# Substitutions at a nanobody interface with a PilZ domain-containing protein

The target was a PilZ domain-containing protein from Gammaproteobacteria.

Target sequence: MKDQRQFLRKALHCTVSIFDENQKSVGVMADYSDTGIMIASYQAIAVNQTFHFSMIDLPGNSGTKRSGRIEVQSAWCDKINTTQFGTGFRLLKADDSAKQMFQSYDAAQ

Starting nanobody, numbered sequentially along the chain: QVQLVETGGGLVQAGGSLRLSCVASGGTSSIFTVGWFRQAPGKERDFVAGIYLRFGNTYYQDSVKGRFTISRDNAKNTVYLQMNSLKPEDTAVYYCKARTADGGILYEPYNVWGRGTLVTVSS

Predicted starting complex, target first:
């Protein structure tokens, strides 16, 4: 049974950028949960494949970027609009930095 | 299920402004993205603006950047499209769309559309 008290999720006020192993931009994190992440990108991402990404944000006004590494497996990819794709990923592994980043997003909500 | 209702359309002179509202109801905790699309007579439905709800990232079609602003009011379960500096080519039926998946991030989302609201911009 669904909880109908909250209609829309509360927004965070940061951008989480995603980079591949060659430090090339993949896209931005659009959503996350205990089991996975969603990335918005300008190029389609092949499904049923494993990726190693870096997630990078710039918390507040500190000017110090945080970086975390994640291992993920793509589950689905679809076109969101004329220019963007959405891809859902199963979260396989997260290093300590990535775990701390996720925890900080949970706390800010 | 998720339902969307658009309001705020109407007739406006070129250079004028309108604000569209999209009120969402139903199983709304599963919505990932809300966007505005438009369809001019004889044309396909085109993307206008979108917002990703978790982090608040916004995206715009190039032709509306700087003129249109997408925003939301979480307390009212509402997404807005502020349209400034309107041009006759902005004339279209504007639709709100939500992308949602009841099973969460590991499942491919499906689209829910509103009924649309007509915007007419006279020259």
């Amino acid at each position: 049974m669904k909880d109908q008290r909250q209609f829309l999720r509360k927004a965070l006020h940061c951008t989480v950028s995603i980079f591949d192993e060659n430090q090339k931009s993949v896209g931005v994190m659009a959503d996350y949960s205990d089991t996975g992440i969603m990335i918005a990108s300008y190029q389609a991402i092949a499904v049923n494949q494993t990726f190693h990404f870096s997630m990078i944000d710039l918390p507040g006004n500190s000017g110090t970027k945080r970086s975390g590494r994640i291992e993920v497996q793509s589950a689905w990819c679809d076109k969101i609009n004329t220019t963007q794709f959405g891809t859902g990923f199963r979260l396989l592994k997260a290093d300590d930095s990535a775990k701390q980043m996720f925890q900080s997003y949970d706390a800010a909500q | 299920q998720v339902q969307l209702v658009e309001t705020g359309g109407g007739l406006v002179q070129a250079g004028g402004s309108l604000r569209l509202s999209c009120v969402a109801s139903g199983g709304t905790s599963s919505i990932f993205t809300v966007g505005w699309f438009r369809q001019a007579p004889g044309k396909e439905r085109d993307f206008v603006a979108g917002i990703y709800l978790r982090f608040g990232n916004t995206y715009y079609q190039d032709s509306v950047k700087g003129r249109f602003t997408i925003s939301r009011d979480n307390a009212k379960n509402t997404v807005y499209l502020q349209m400034n500096s309107l041009k006759p080519e902005d004339t279209a039926v504007y639709y709100c769309k939500a992308r949602t998946a009841d099973g969460g991030i590991l499942y491919e989302p499906y689209n829910v559309w509103g009924r649309g609201t007509l915007v007419t911009v006279s020259s």

All structures and outcomes were computational predictions, with each effect on binding computed from an interface score rather than measured in an experiment.

## The CDR2 and CDR3 contacts

The first design, Y52F, ranked better than the starting nanobody. In CDR2, Tyr52 had rested against the target's Ala30, Ala40 and Ile80 while hydrogen bonding to Gln84. Phenylalanine gave up that bond but kept the nonpolar contacts, and binder Phe55 gained a backbone hydrogen bond with target His13. This greasy patch apparently suited a ring without a hydroxyl, and Y52F was carried forward.

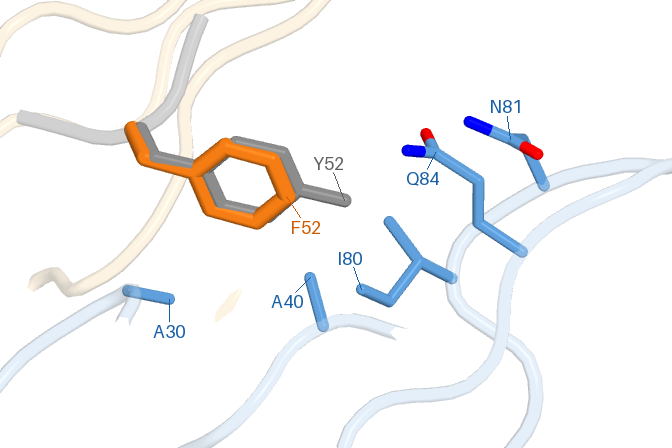
Y52F beside target Ala30, Ala40, Ile80, Asn81 and Gln84, with the old side chain in gray, the new one in orange and target residues in blue. In every panel, a dashed line is a polar contact in that particular model; the discussion ignores those that don't recur across predictions.

N57L+I105R was superior by the score and became the running best. At CDR2 position 57, a hydrogen bond to target Thr15 gave way to leucine packing against Ala30. In CDR3, Ile105 had lain against the target's Asp31, Tyr32, Gly36 and Ile37, with a backbone hydrogen bond to Trp76, whereas arginine only grazed Thr35. The pose shifted, and binder Leu106 took over the isoleucine's former site. The gain could not be assigned to either substitution alone.

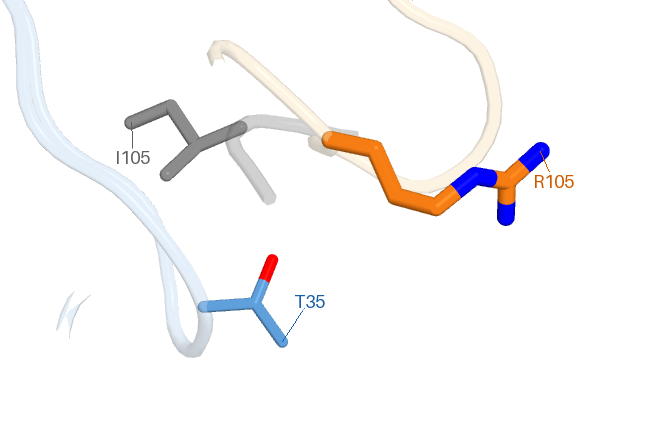
I105R near target Thr35, with the old binder laid onto the new pose.

The conservative pair L53I+R99K ranked worse. Binder residue 53 still touched target Phe7, and Lys99, like the arginine before it, lay against target Trp76 and formed a salt bridge with Asp78. These unchanged contacts did not explain the decline.

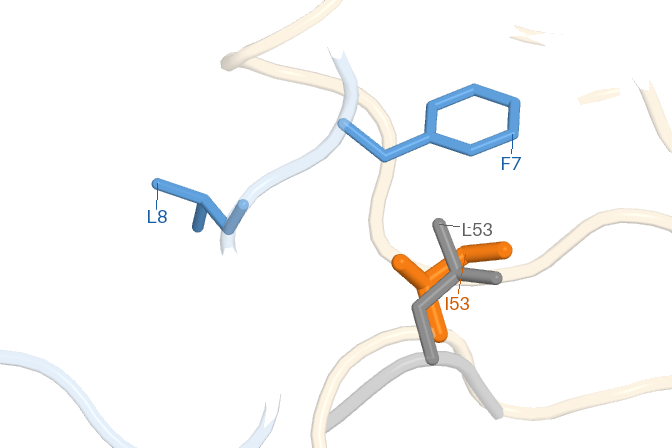
L53I beside target Phe7 and Leu8.

## CDR3 along target Ser33 and Trp76

The calculation disfavored P109S. The binder's proline had packed against target Trp76, and serine offered a hydrogen bond instead, while several peripheral contacts rearranged. Proline both supplies a nonpolar face and restrains the backbone, and the polar bond probably did not make up for these properties.

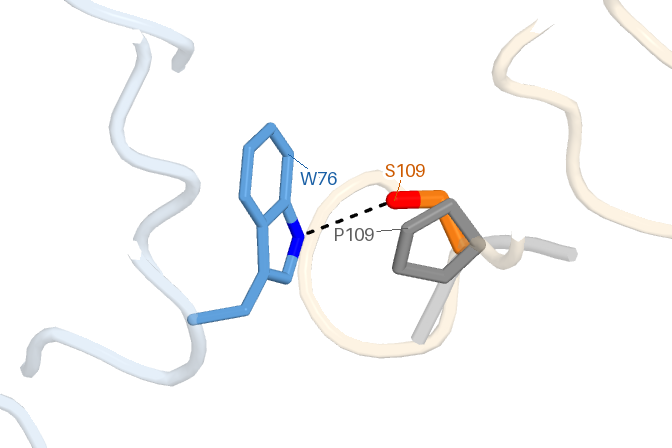
P109S beside target Trp76.

G104L was expected to reduce affinity. Binder residue 104 kept its backbone hydrogen bond to target Ser33, and the leucine side chain found no new partner. The contacts revealed no cause, although glycine may permit a loop conformation that leucine adopts less easily.

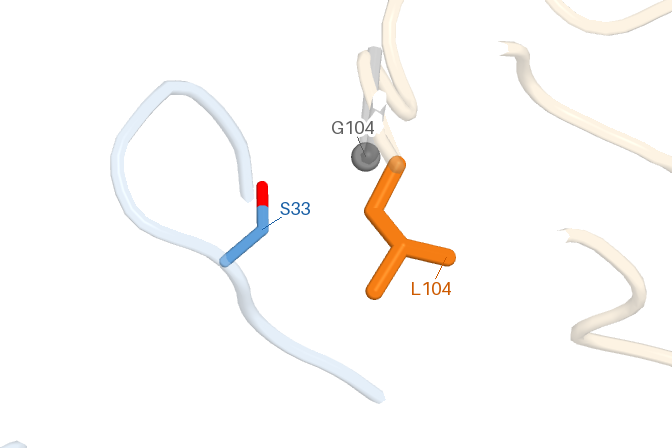
G104L beside target Ser33.

Y107F+E108D ranked far worse than the running best. Binder Phe107 retained the tyrosine's contacts with target Thr35, Phe89 and Arg90, and either acid at position 108 merely brushed Trp76. Farther away, framework Asn74 lost its hydrogen bond to the backbone of target Arg9. So little changed locally that the size of the penalty remained unexplained.

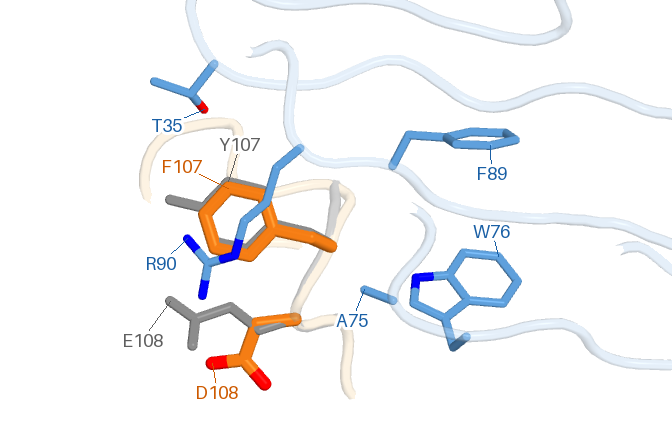
Y107F+E108D with target Thr35, Ala75, Trp76, Phe89 and Arg90.

G27A+I31F+P109F was markedly inferior by the score. In CDR1, Ala27 made a marginal new contact with target Gln4, and Phe31 met target Phe7 as isoleucine had. Binder Phe109 still lay against target Trp76. However, binder Thr28, Arg54 and Tyr107 lost their packing with target Phe7, Leu12 and Thr35, respectively, suggesting that the added bulk or the loss of proline had unsettled the loops.

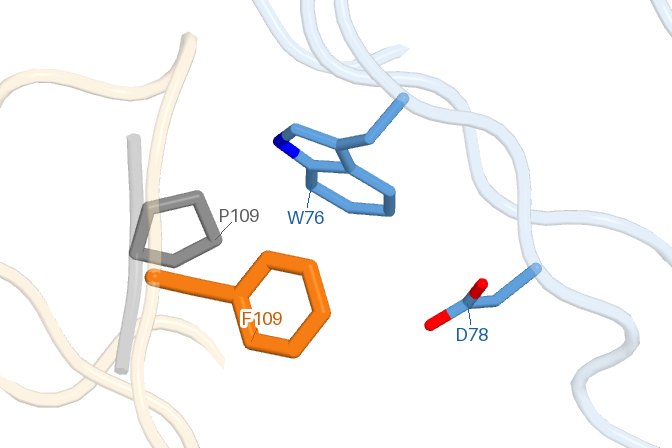
P109F beside target Trp76 and Asp78.

## The surface around target Ala30 and the CDR1 edge

F55L+L106V was strongly disfavored. Binder Phe55 had spanned the target's Leu12, Val16, Met29, Ala30 and Tyr32, but leucine reached only Met29. Val106 kept the backbone bond to target Trp76 and the contacts with Gly36 and Ile37, yet fell short of Asp31 and Tyr32. Two framework hydrogen bonds to the target backbone also disappeared. Both smaller side chains covered less surface, a plausible source of the penalty.

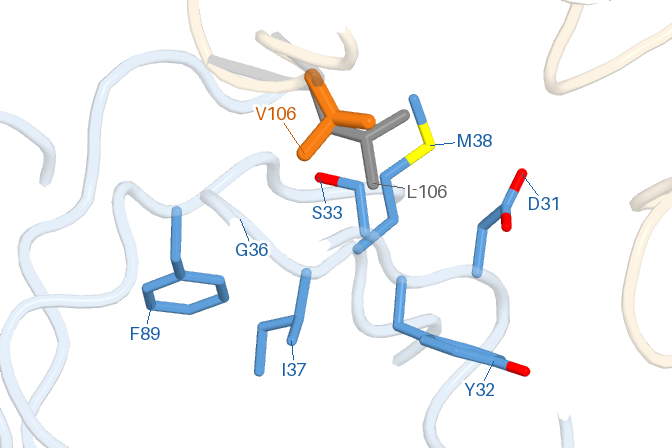
L106V among target Asp31, Tyr32, Ser33, Gly36, Ile37, Met38 and Phe89.

S29G ranked below the running best. The CDR1 serine had only skimmed target Gln6, and glycine was similarly marginal against Phe7. Binder Ile31 gained a backbone hydrogen bond with Phe7, while Thr28 left that residue and Arg54 lost its bond to the backbone of target Tyr32. Greater loop flexibility may have contributed, but these mixed changes gave no firm explanation.

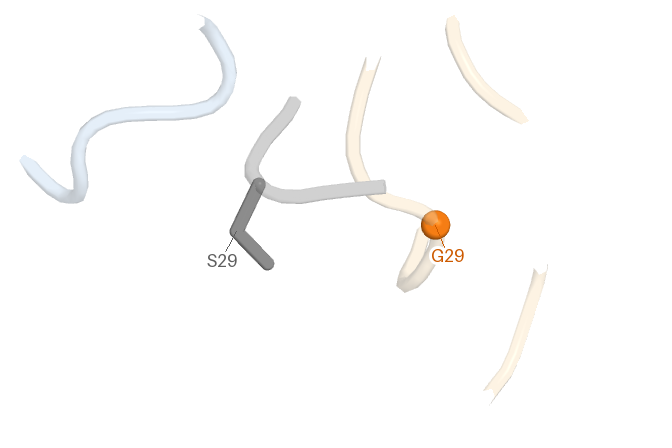
S29G, with the old binder laid onto the new pose and no target residue close enough to be drawn.

F55L+R99M+Y107W was expected to lower affinity. Leu55 retained only target Leu12 and Ala30, and the uncharged Met99 stayed against Trp76 but forfeited the salt bridge to Asp78. Trp107 preserved the tyrosine's contacts and added target Gly36, while binder Arg54 gained a salt bridge with target Asp106. The losses at positions 55 and 99 may have outweighed these gains, leaving the merit of tryptophan itself unresolved.

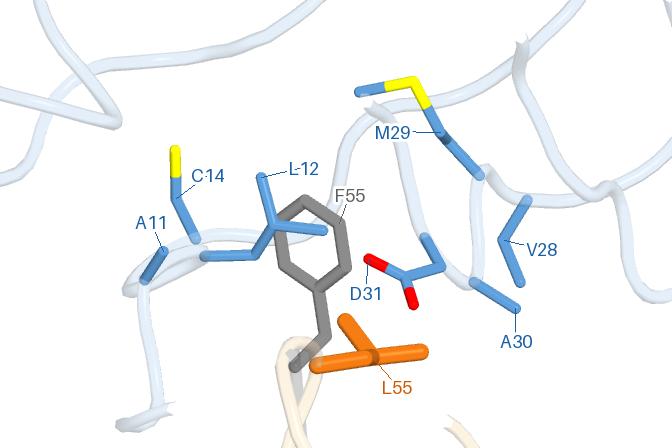
F55L with target Ala11, Leu12, Cys14, Val28, Met29, Ala30 and Asp31.

The calculation favored T33G+Y110S+N111D, and all three substitutions were carried forward. Thr33 in CDR1 had been in faint contact with target Met38, and glycine made no steady contact. Neither did CDR3 positions 110 and 111, before or after substitution. The only addition was framework Asn77 packing against target Phe7, so the benefit may have arisen indirectly, through loop shape or charge.

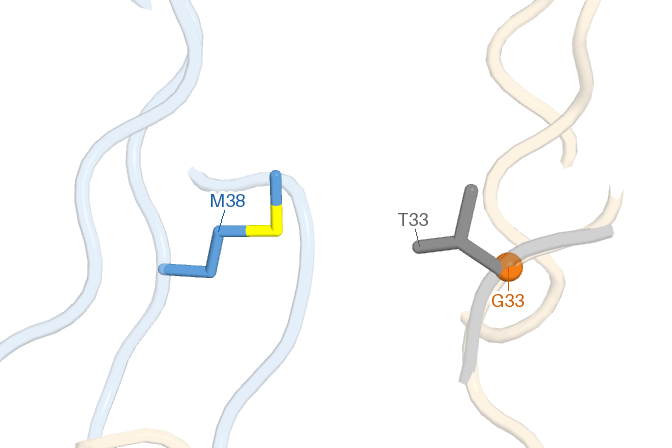
T33G near target Met38.

## Binder positions 55 and 107

Against this new running best, F55L+L57N+Y107E ranked far worse. Phe55 had by then also reached target Cys14 and Asp31, but leucine held only Leu12, Met29 and Ala30. Restoring Asn57 weakened the packing on Ala30 to a glancing contact. Glu107 remained against target Arg90 without forming a salt bridge and lost Thr35 and Phe89. Nonpolar contact thus diminished at all three sites, probably accounting for the result.

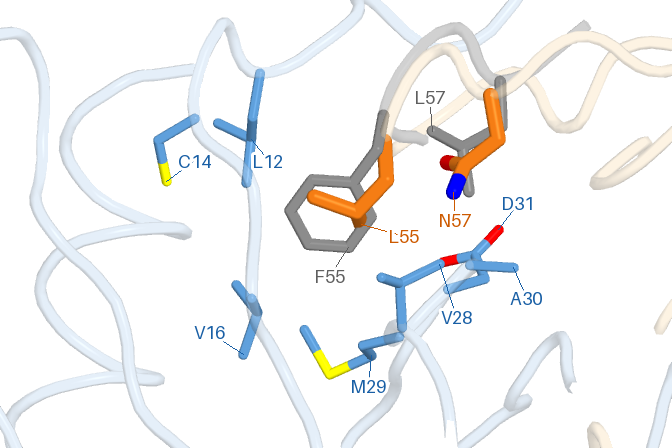
F55L+L57N with target Leu12, Cys14, Val16, Val28, Met29, Ala30 and Asp31.

Y107K alone was expected to reduce affinity greatly. The tyrosine's packing on target Thr35, Phe89 and Arg90 vanished, and lysine made only a backbone hydrogen bond to Trp76. Binder Arg105 gained a salt bridge with target Asp31, but framework contacts with target Ile80 and Asn81 were lost. This single substitution pointed to the importance of Tyr107, whose flat ring presumably fitted beside Arg90 better than a flexible, positively charged chain.

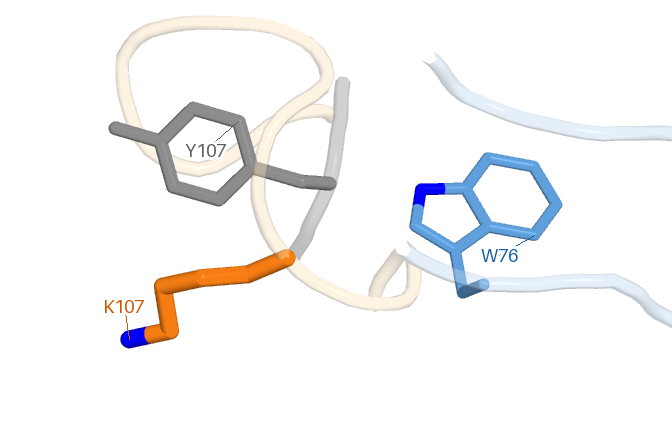
Y107K near target Trp76, with the old binder laid onto the new pose.

By the score, L53P+F55H was far inferior. Pro53 abandoned the leucine's contact with target Phe7, and the smaller, more polar His55 retained only Ala30 from the phenylalanine's broad footprint. Neighboring binder Arg54 and Leu57 also gained or lost partners. Proline may have distorted CDR2, and histidine seemed poorly matched to this largely hydrophobic surface.

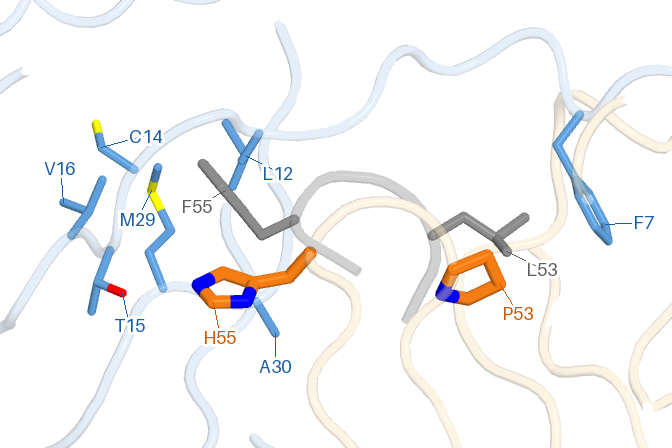
L53P+F55H with target Phe7, Leu12, Cys14, Thr15, Val16, Met29 and Ala30.

## CDR1 and its neighboring loops

S29I+G103N ranked about level with the running best and was not retained. Ile29 packed against target Gln6, which serine had scarcely reached, while Asn103 in CDR3 remained as marginal against target Thr35 as glycine had been. Binder Gly104 gained a backbone hydrogen bond to Thr35. These peripheral additions apparently brought no net advantage.

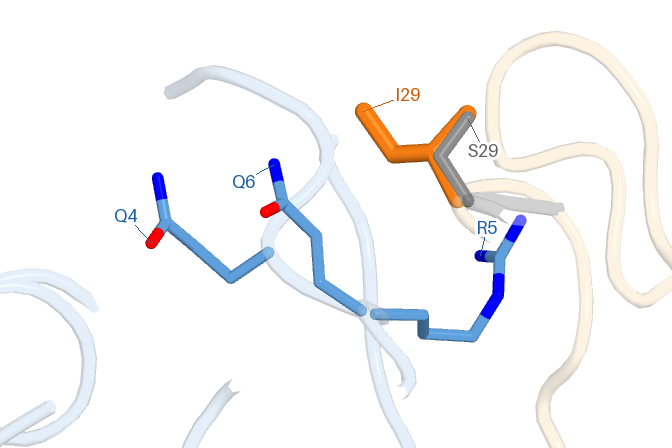
S29I beside target Gln4, Arg5 and Gln6.

V34P+F52P was heavily disfavored, and the complex could not be modelled with confidence. Binder Val34 had made no steady target contact, whereas Phe52 had packed against target Ala30, Met38 and Ile80. Proline lacks a backbone amide hydrogen, so the substitutions may have disrupted the strands supporting CDR1 and CDR2, besides removing an interface ring.

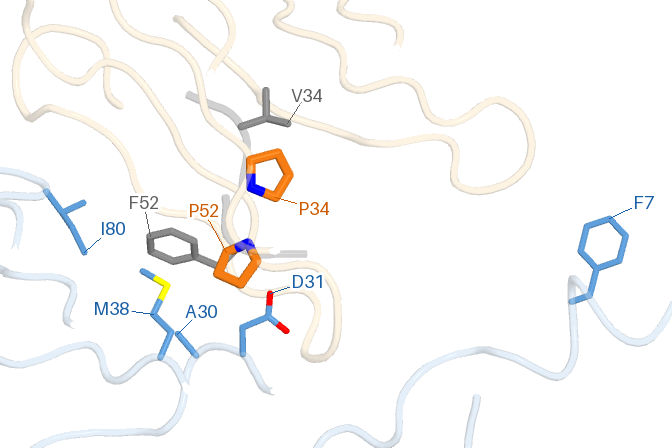
V34P+F52P with target Phe7, Ala30, Asp31, Met38 and Ile80.

## The interface as a whole

The best design overall carried T33G+Y52F+N57L+I105R+Y110S+N111D. It ranked far better than the starting nanobody, and its interface was predicted with confidence.

Its sequence was: QVQLVETGGGLVQAGGSLRLSCVASGGTSSIFGVGWFRQAPGKERDFVAGIFLRFGLTYYQDSVKGRFTISRDNAKNTVYLQMNSLKPEDTAVYYCKARTADGGRLYEPSDVWGRGTLVTVSS

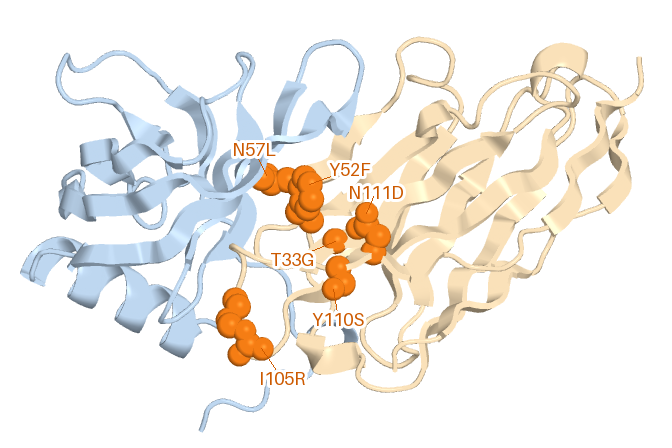
The whole final complex, with the target in pale blue, the binder in pale orange and side chains that differ from the start as orange spheres.

The predictions favored a hydrophobic CDR2 around target Ala30. Phenylalanine was preferred to tyrosine at binder position 52, Leu57 added nonpolar contact, and Phe55 covered more surface than leucine or histidine. Arg54, never substituted, supplied a salt bridge to target Asp31 and hydrogen bonds to the nearby backbone. Binder Ile31, Leu53 and several framework residues gathered around target Phe7.

In CDR3, the calculations favored Gly104 beside target Ser33, Leu106 across Asp31, Tyr32, Gly36 and Ile37, and Tyr107 against Thr35, Phe89 and Arg90. Binder Pro109 and Arg99 lay against target Trp76, with the arginine also pairing with Asp78. The evidence was clearest at positions 52, 104, 107 and 109, where single substitutions were made.

The predictions argued against shrinking side chains 55 and 106, placing a charge at 107, introducing glycine at 29 or proline at 34, 52 or 53, and replacing Gly104 or Pro109, although several of these changes were tested only in combination. Even conservative substitutions that preserved their local contacts were not reliably tolerated.